The binder covers a surface of FrhD, a coenzyme F420-reducing hydrogenase protein, made up of a short helix, the edge of a strand and several loops. Much of this surface is nonpolar, with polar side chains and exposed backbone groups in between.

The target sequence is MLYPETVIVGCGNPLFADDGLGPAVIEEINRLQLPDNVKAIDGGLGAPHFIFTLVDKAVTKKIVIIDIVDFGAEPGSLTKLSVEDLPPGSYRDAHSWDLTEPLQRLKDSVEITIFGVQPKRVTAPDMEIGLSEEVQKAIPRVVHHVLAEIGVDDGATIVS

The starting binder, 70 residues long, is QTIVEVFEKEIKKYQNHVKLVKEMIEALEKLGLPENKEKIEYTEEFVEELEGRVEENKILKKAQEKLEAQ

The predicted pose of the binder on its target:
Amino acid sequence: MLYPETVIVGCGNPLFADDGLGPAVIEEINRLQLPDNVKAIDGGLGAPHFIFTLVDKAVTKKIVIIDIVDFGAEPGSLTKLSVEDLPPGSYRDAHSWDLTEPLQRLKDSVEITIFGVQPKRVTAPDMEIGLSEEVQKAIPRVVHHVLAEIGVDDGATIVS
Amino acid sequence: QTIVEVFEKEIKKYQNHVKLVKEMIEALEKLGLPENKEKIEYTEEFVEELEGRVEENKILKKAQEKLEAQ
């Protein structure tokens, strides 16, 4: 199958501390055995392009996006957002355009859910490897909510 | 995990992305449908971006290795 029915995309740059949250969550998700119609990908800095590349409005029913989001909570806090909840221009990276506009164009055709984790620190342009303790501890909870969102039981087989 | 090790993982990640996206281009080309022309062109541009990220990470890795050798 060329296009998945469900796409899970992690966003961010692991070189900049908590900006590595999305990649880290995808790494954990990919240790699981997912249904064949689900694709989980660490989009890194290419996440906007992956959304357009991996999605076909006739086939894809669900997009789940995982990223850090500053929503004024304690570091490591998890929030579930829809596209309508995003402030204008809330997603940016150094090399591509704002994710908000492509998500707005897809929302009437594809169900879009965003899981945001409150970062403690984002160190760009200074490189710092590793998530803060608070954000690291959030990962199992993020994975749990993502699986529930796509209808996959937490008891899915872990592939080591 | 060191900065150099993260660059190594990023290089491998973007190389895998290139492979995946090229396979998608091939599949779209096999269908031969005119309506896929714009998607193929967009996806070819994405391959170029990903290849650029592979090279950028290789350059940054080499620079970091020189710093650590000092």

Every structure and outcome here is computed, and none has been measured. The binder's first helix runs from the target's Met127 and Ile129, past Leu15 and Asp42, to Leu2. Its second helix faces the target's helix around His49 and Phe50. Each variant is compared with the working design, the best one so far. Changes always refer to binder residues.

What does Glu49Thr do in the second helix? Predicted affinity stays about level. The glutamate hydrogen-bonds to the target's His49, while the shorter threonine makes no steady contact, so that bond appears dispensable.

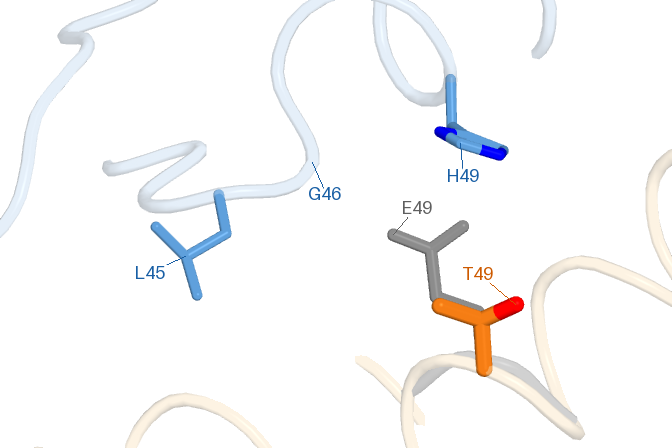
Glu49Thr near the target's Leu45, Gly46 and His49, with the old side chain gray, the new one orange and target residues blue. Dashes in these pictures mark polar contacts in a single prediction; the text goes by what most predictions agree on, which may be fewer bonds.

How do Lys39Asp and Phe46Tyr fare together in the same helix? Predicted affinity falls sharply. Lys39 hydrogen-bonds to the target's backbone at Phe52 and Val55, which aspartate cannot replicate. Tyr46 gains hydrogen bonds to the target's backbone at Gly46 and Phe50 but loses the phenylalanine's packing against Thr53. Either change could be responsible.

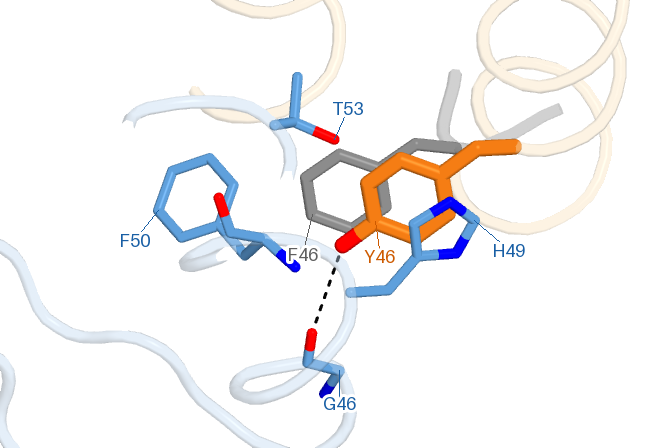
Phe46Tyr beside the target's Gly46, His49, Phe50 and Thr53.

What follows from Arg53Phe, farther along that helix? The change is computed to be favorable and enters the working design. Both side chains rest against the target's Leu45, but an uncharged ring is probably a better partner for leucine than arginine is.

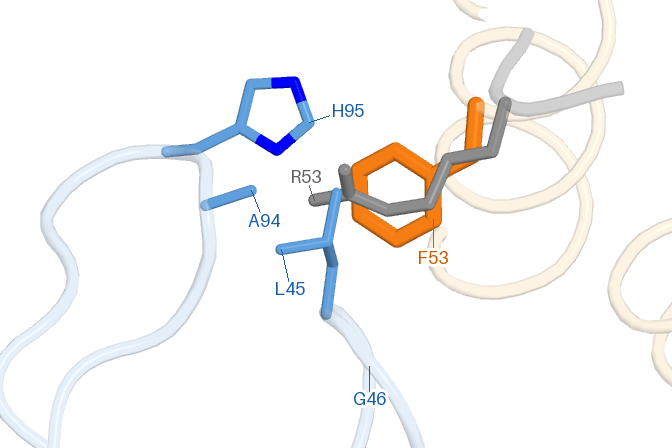
Arg53Phe with the target's Leu45, Gly46, Ala94 and His95.

Does Glu56Arg, a charge reversal in the second helix, matter? It makes little difference to predicted affinity. Neither side chain has a steady contact with the target.

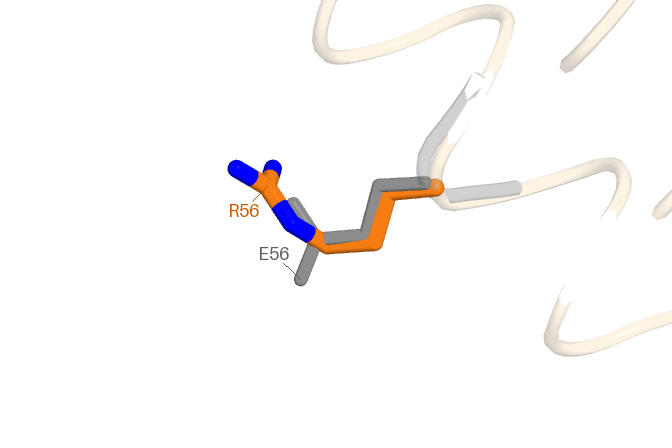
Glu56Arg, with no target residue near enough to draw.

What happens when Gln1Met, at the binder's tip, accompanies Phe46Tyr? The pair is computed to be strongly unfavorable. Position 1 only grazes the target's Ile129 either way. Tyr46 loses the packing against the target's Gly46, and the binder's Val21 leaves the target's Phe50. Suspicion falls on the tyrosine, though this pair cannot isolate it.

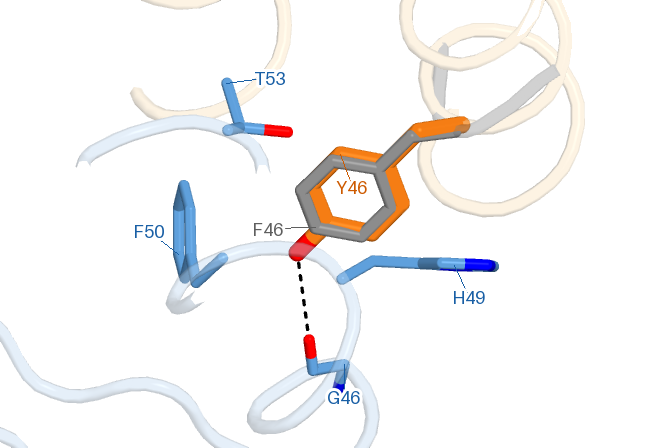
Phe46Tyr among the target's Gly46, His49, Phe50 and Thr53.

What about Lys30Glu, late in the first helix? The predicted effect is negligible. Neither residue engages the target steadily, which may be why the sign of the charge is unimportant.

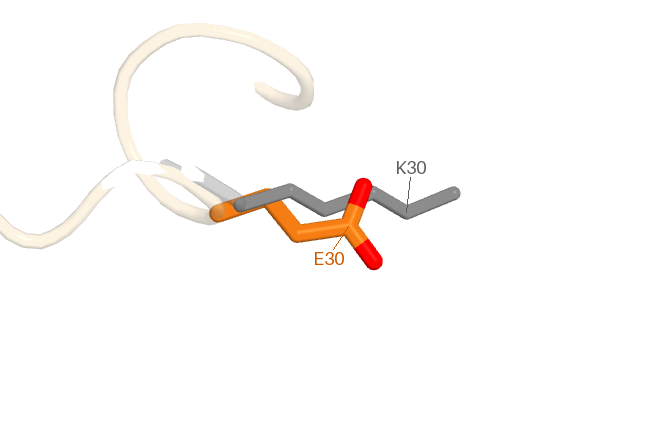
Lys30Glu, with no target residue within drawing range.

How does the binder respond to Ala27Tyr and Thr43Asn, one in each helix? Predicted affinity rises, and both changes are carried forward. Alanine reaches only the target's Leu2, whereas the larger tyrosine also covers Tyr3. Asn43 turns a glancing contact with the target's Thr53 into a hydrogen bond, although the binder's Lys39 loses its bond to the backbone of the target's Phe52. The gain cannot be assigned to either change alone.

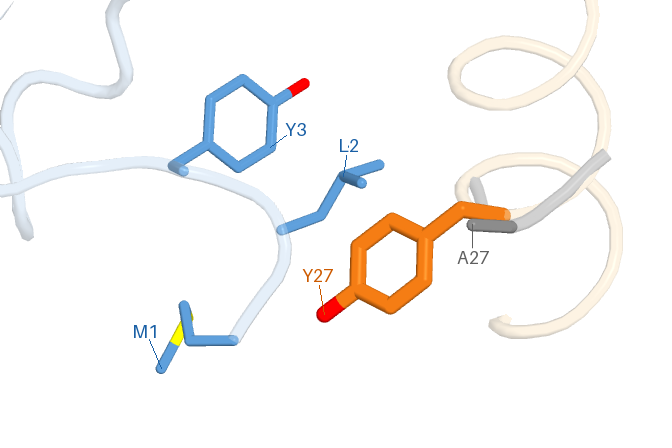
Ala27Tyr next to the target's Met1, Leu2 and Tyr3.

What comes of Glu10Leu with Val21Tyr in the first helix? Predicted affinity drops steeply. Leu10 keeps contact with the target's Pro14 and adds Leu15. Tyr21 meets the target's Thr53, as valine does, but the binder's Asn43 and Phe46 both lose their hold on that threonine. The bulky ring may be crowding them out.

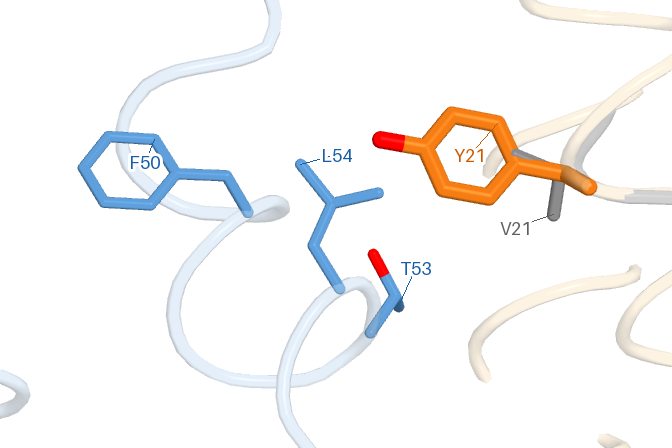
Val21Tyr near the target's Phe50, Thr53 and Leu54.

And Glu10Leu by itself? Predicted affinity hardly moves. Leucine adds packing against the target's Leu15 and removes a negative charge near the target's Asp42, without evident benefit. This points to Val21Tyr as the likely cause of the preceding loss.

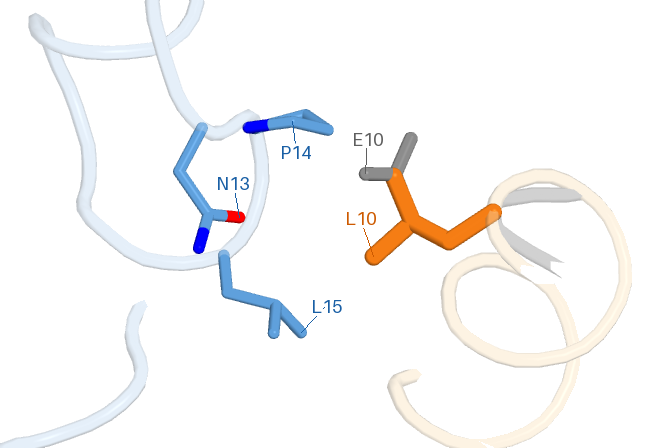
Glu10Leu beside the target's Asn13, Pro14 and Leu15.

What is the effect of Lys9Phe in the first helix with Phe46Met in the second? Together they are computed to be roughly neutral. Lys9 only brushes the target's Glu27, and Phe9 has no steady partner. Met46 gives up the target's Gly46 but still packs against His49, Phe50 and Thr53, while contacts elsewhere are both gained and lost. A long, flexible, nonpolar side chain seems able to stand in for the ring, at least in this pairing.

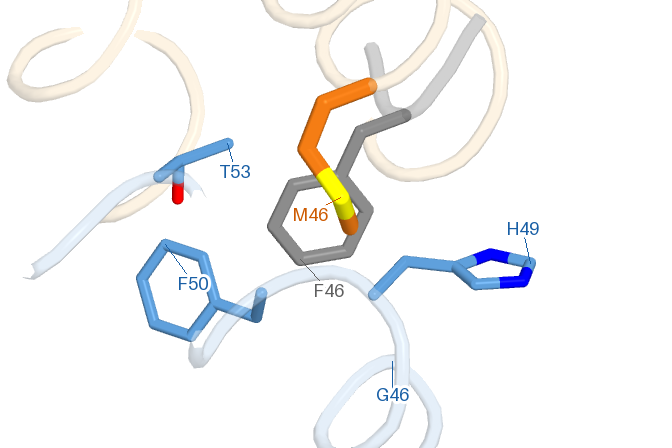
Phe46Met with the target's Gly46, His49, Phe50 and Thr53.

How does Glu10Ser compare? Predicted affinity is essentially unchanged. Serine gives up the packing against the target's Pro14 and also removes the like charge near Asp42. These effects may cancel, or both may be small.

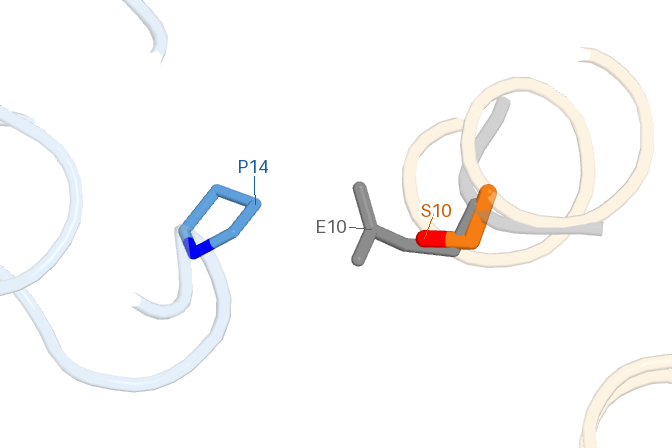
Glu10Ser near the target's Pro14.

What does Glu49Arg bring? The swap is computed to be about neutral. Arginine replaces the hydrogen bond to the target's His49 with packing against His49 and Trp97, so the extra reach brings no clear advantage.

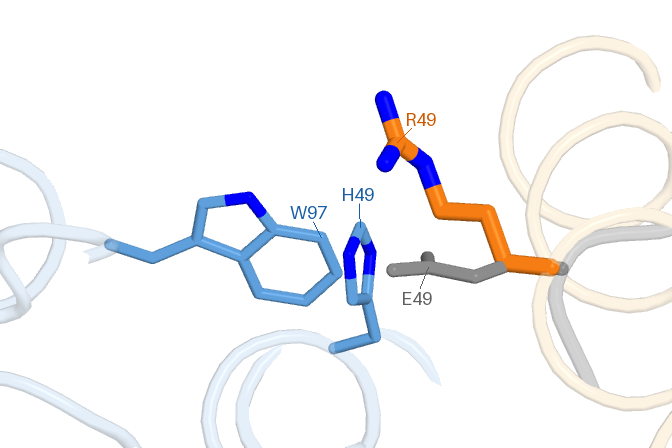
Glu49Arg beside the target's His49 and Trp97.

What does Phe46Tyr do alone? Predicted affinity falls a long way. Tyrosine hydrogen-bonds to the backbone of the target's Gly46 but no longer packs against Phe50 or Thr53, and the binder's Tyr14 stops packing against the target's Leu45. The added hydroxyl probably forces the ring out of a snug, largely nonpolar site. This change could by itself account for the losses in both earlier variants containing it.

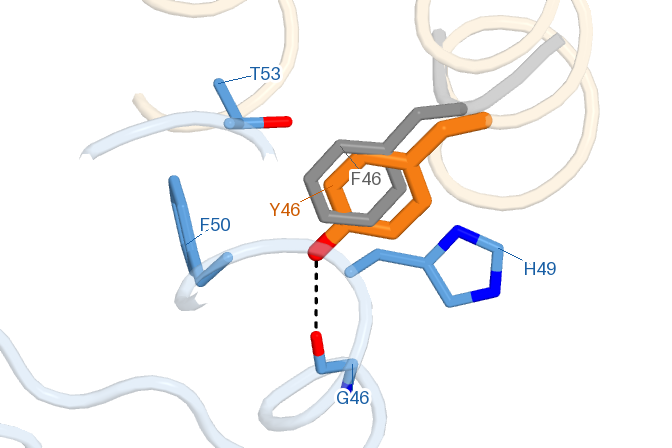
Phe46Tyr and the target's Gly46, His49, Phe50 and Thr53.

Where does Phe7Leu, early in the first helix, lead? Predicted affinity rises, and the working design takes up the leucine. It keeps the contact with the target's Leu15 and loses the one with Met127. The contacts do not explain the gain, though the smaller nonpolar side chain may fit more easily.

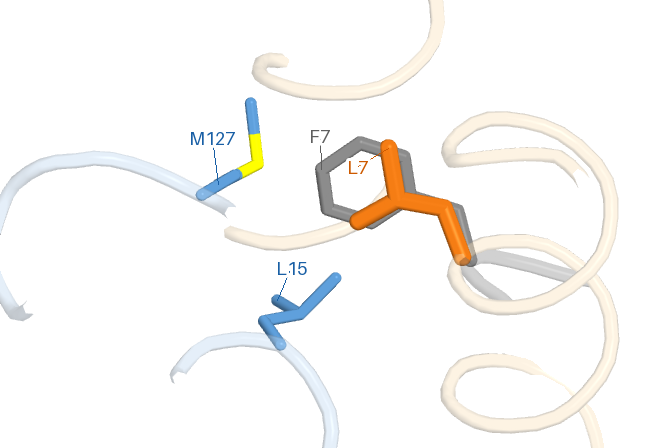
Phe7Leu with the target's Leu15 and Met127.

What about Phe46Leu in the second helix? This change is computed to be unfavorable. Leucine retains only the target's His49, losing Gly46, Phe50 and Thr53. The binder's Val21 and Tyr27 also lose the target's Thr53 and Tyr3, respectively. Nonpolar character seems insufficient here without the reach of phenylalanine or methionine.

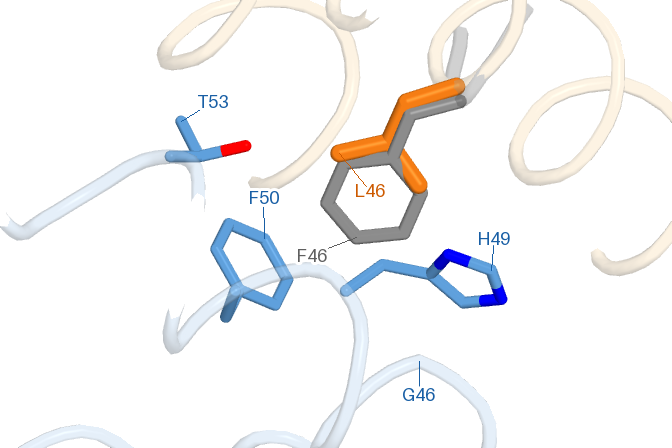
Phe46Leu amid the target's Gly46, His49, Phe50 and Thr53.

How does Leu7Asp fare? Predicted affinity falls heavily, and the binder can no longer be placed on the target with confidence. The new contacts are therefore unknown, but replacing the nonpolar partner of the target's Leu15 with a charge is plausibly costly.

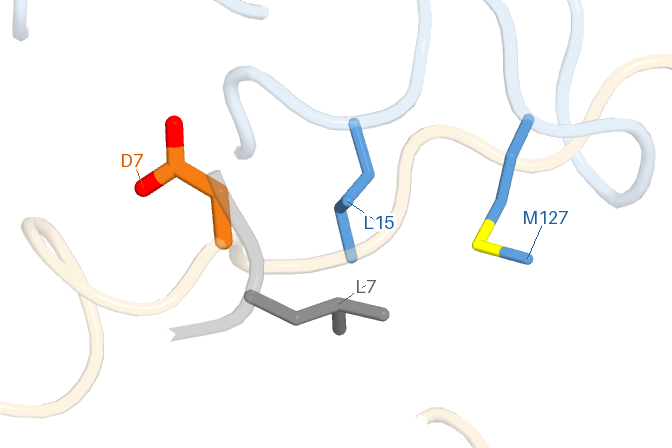
Leu7Asp, overlaid on the earlier design's pose, with the target's Leu15 and Met127.

What results from Glu49Ile? Predicted affinity holds roughly steady. Isoleucine packs against the target's His49 in place of the hydrogen bond. The binder's Lys39 gains a salt bridge to the target's Asp56, while Val21 and Tyr27 lose the target's Thr53 and Tyr3. Position 49 thus tolerates quite different chemistries.

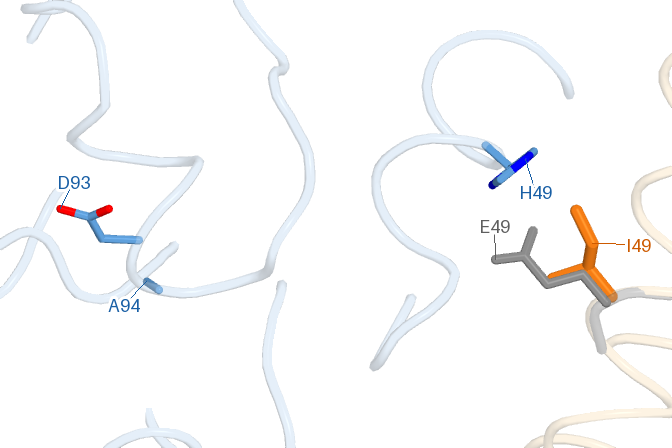
Glu49Ile near the target's His49, Asp93 and Ala94.

What happens with Gln1Tyr at the tip and His17Phe midway along the first helix? The combination is computed to be highly unfavorable. Position 1 still only skims the target's Ile129. Phe17 packs against the target's Ile41, Asp42, Gly43 and Phe50 but cannot make the histidine's hydrogen bond to the Asp42 backbone. The binder's Tyr14 and Tyr27 also lose packing against the target's Leu45 and Tyr3. Covering a backbone group without bonding to it is a plausible cause, although the changes are not tested separately.

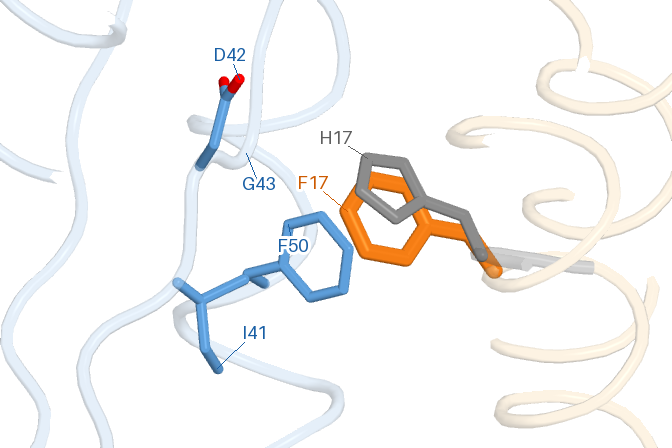
His17Phe with the target's Ile41, Asp42, Gly43 and Phe50.

The best design overall carries Phe7Leu, Ala27Tyr, Thr43Asn and Arg53Phe. Its predicted affinity is far above that of the starting binder, and its interface is modelled with confidence.

Its sequence is QTIVEVLEKEIKKYQNHVKLVKEMIEYLEKLGLPENKEKIEYNEEFVEELEGFVEENKILKKAQEKLEAQ

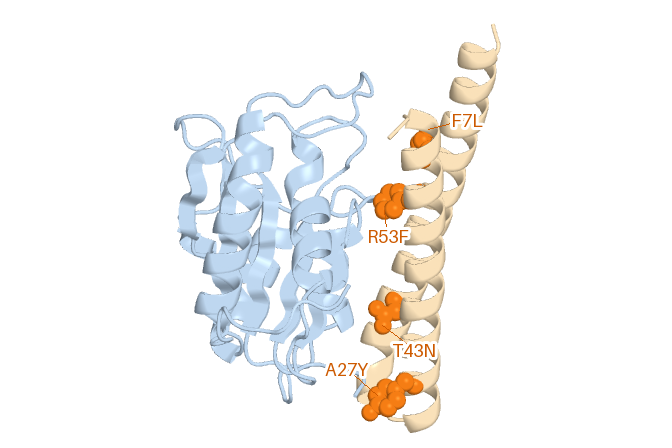
The whole final complex, with the target pale blue, the binder pale orange and side chains that differ from the start as orange spheres.

Against this target, the predictions favor well-fitted nonpolar side chains at a few binder positions. Position 46 needs phenylalanine, or perhaps methionine, across the target's His49, Phe50 and Thr53. Position 7 does best with leucine against the target's Leu15, and position 53 with phenylalanine against the target's Leu45. Tyr27 over the target's Leu2 and Tyr3, and Asn43 bonded to its Thr53, are favored as a pair. Position 21 appears to need a small residue such as valine, and His17 is probably worth keeping for its backbone hydrogen bond.

The binder's Ile3, Val6, Met24 and Tyr42 supply further packing, Lys13 pairs with the target's Asp42, and Tyr14 bonds to the backbone of the target's Leu45, but none of these is varied. Binder positions 10, 30, 49 and 56 tolerate the substitutions tried. The predictions argue against tyrosine or leucine at 46 and aspartate at 7 and, less certainly, against tyrosine at 21 and phenylalanine at 17.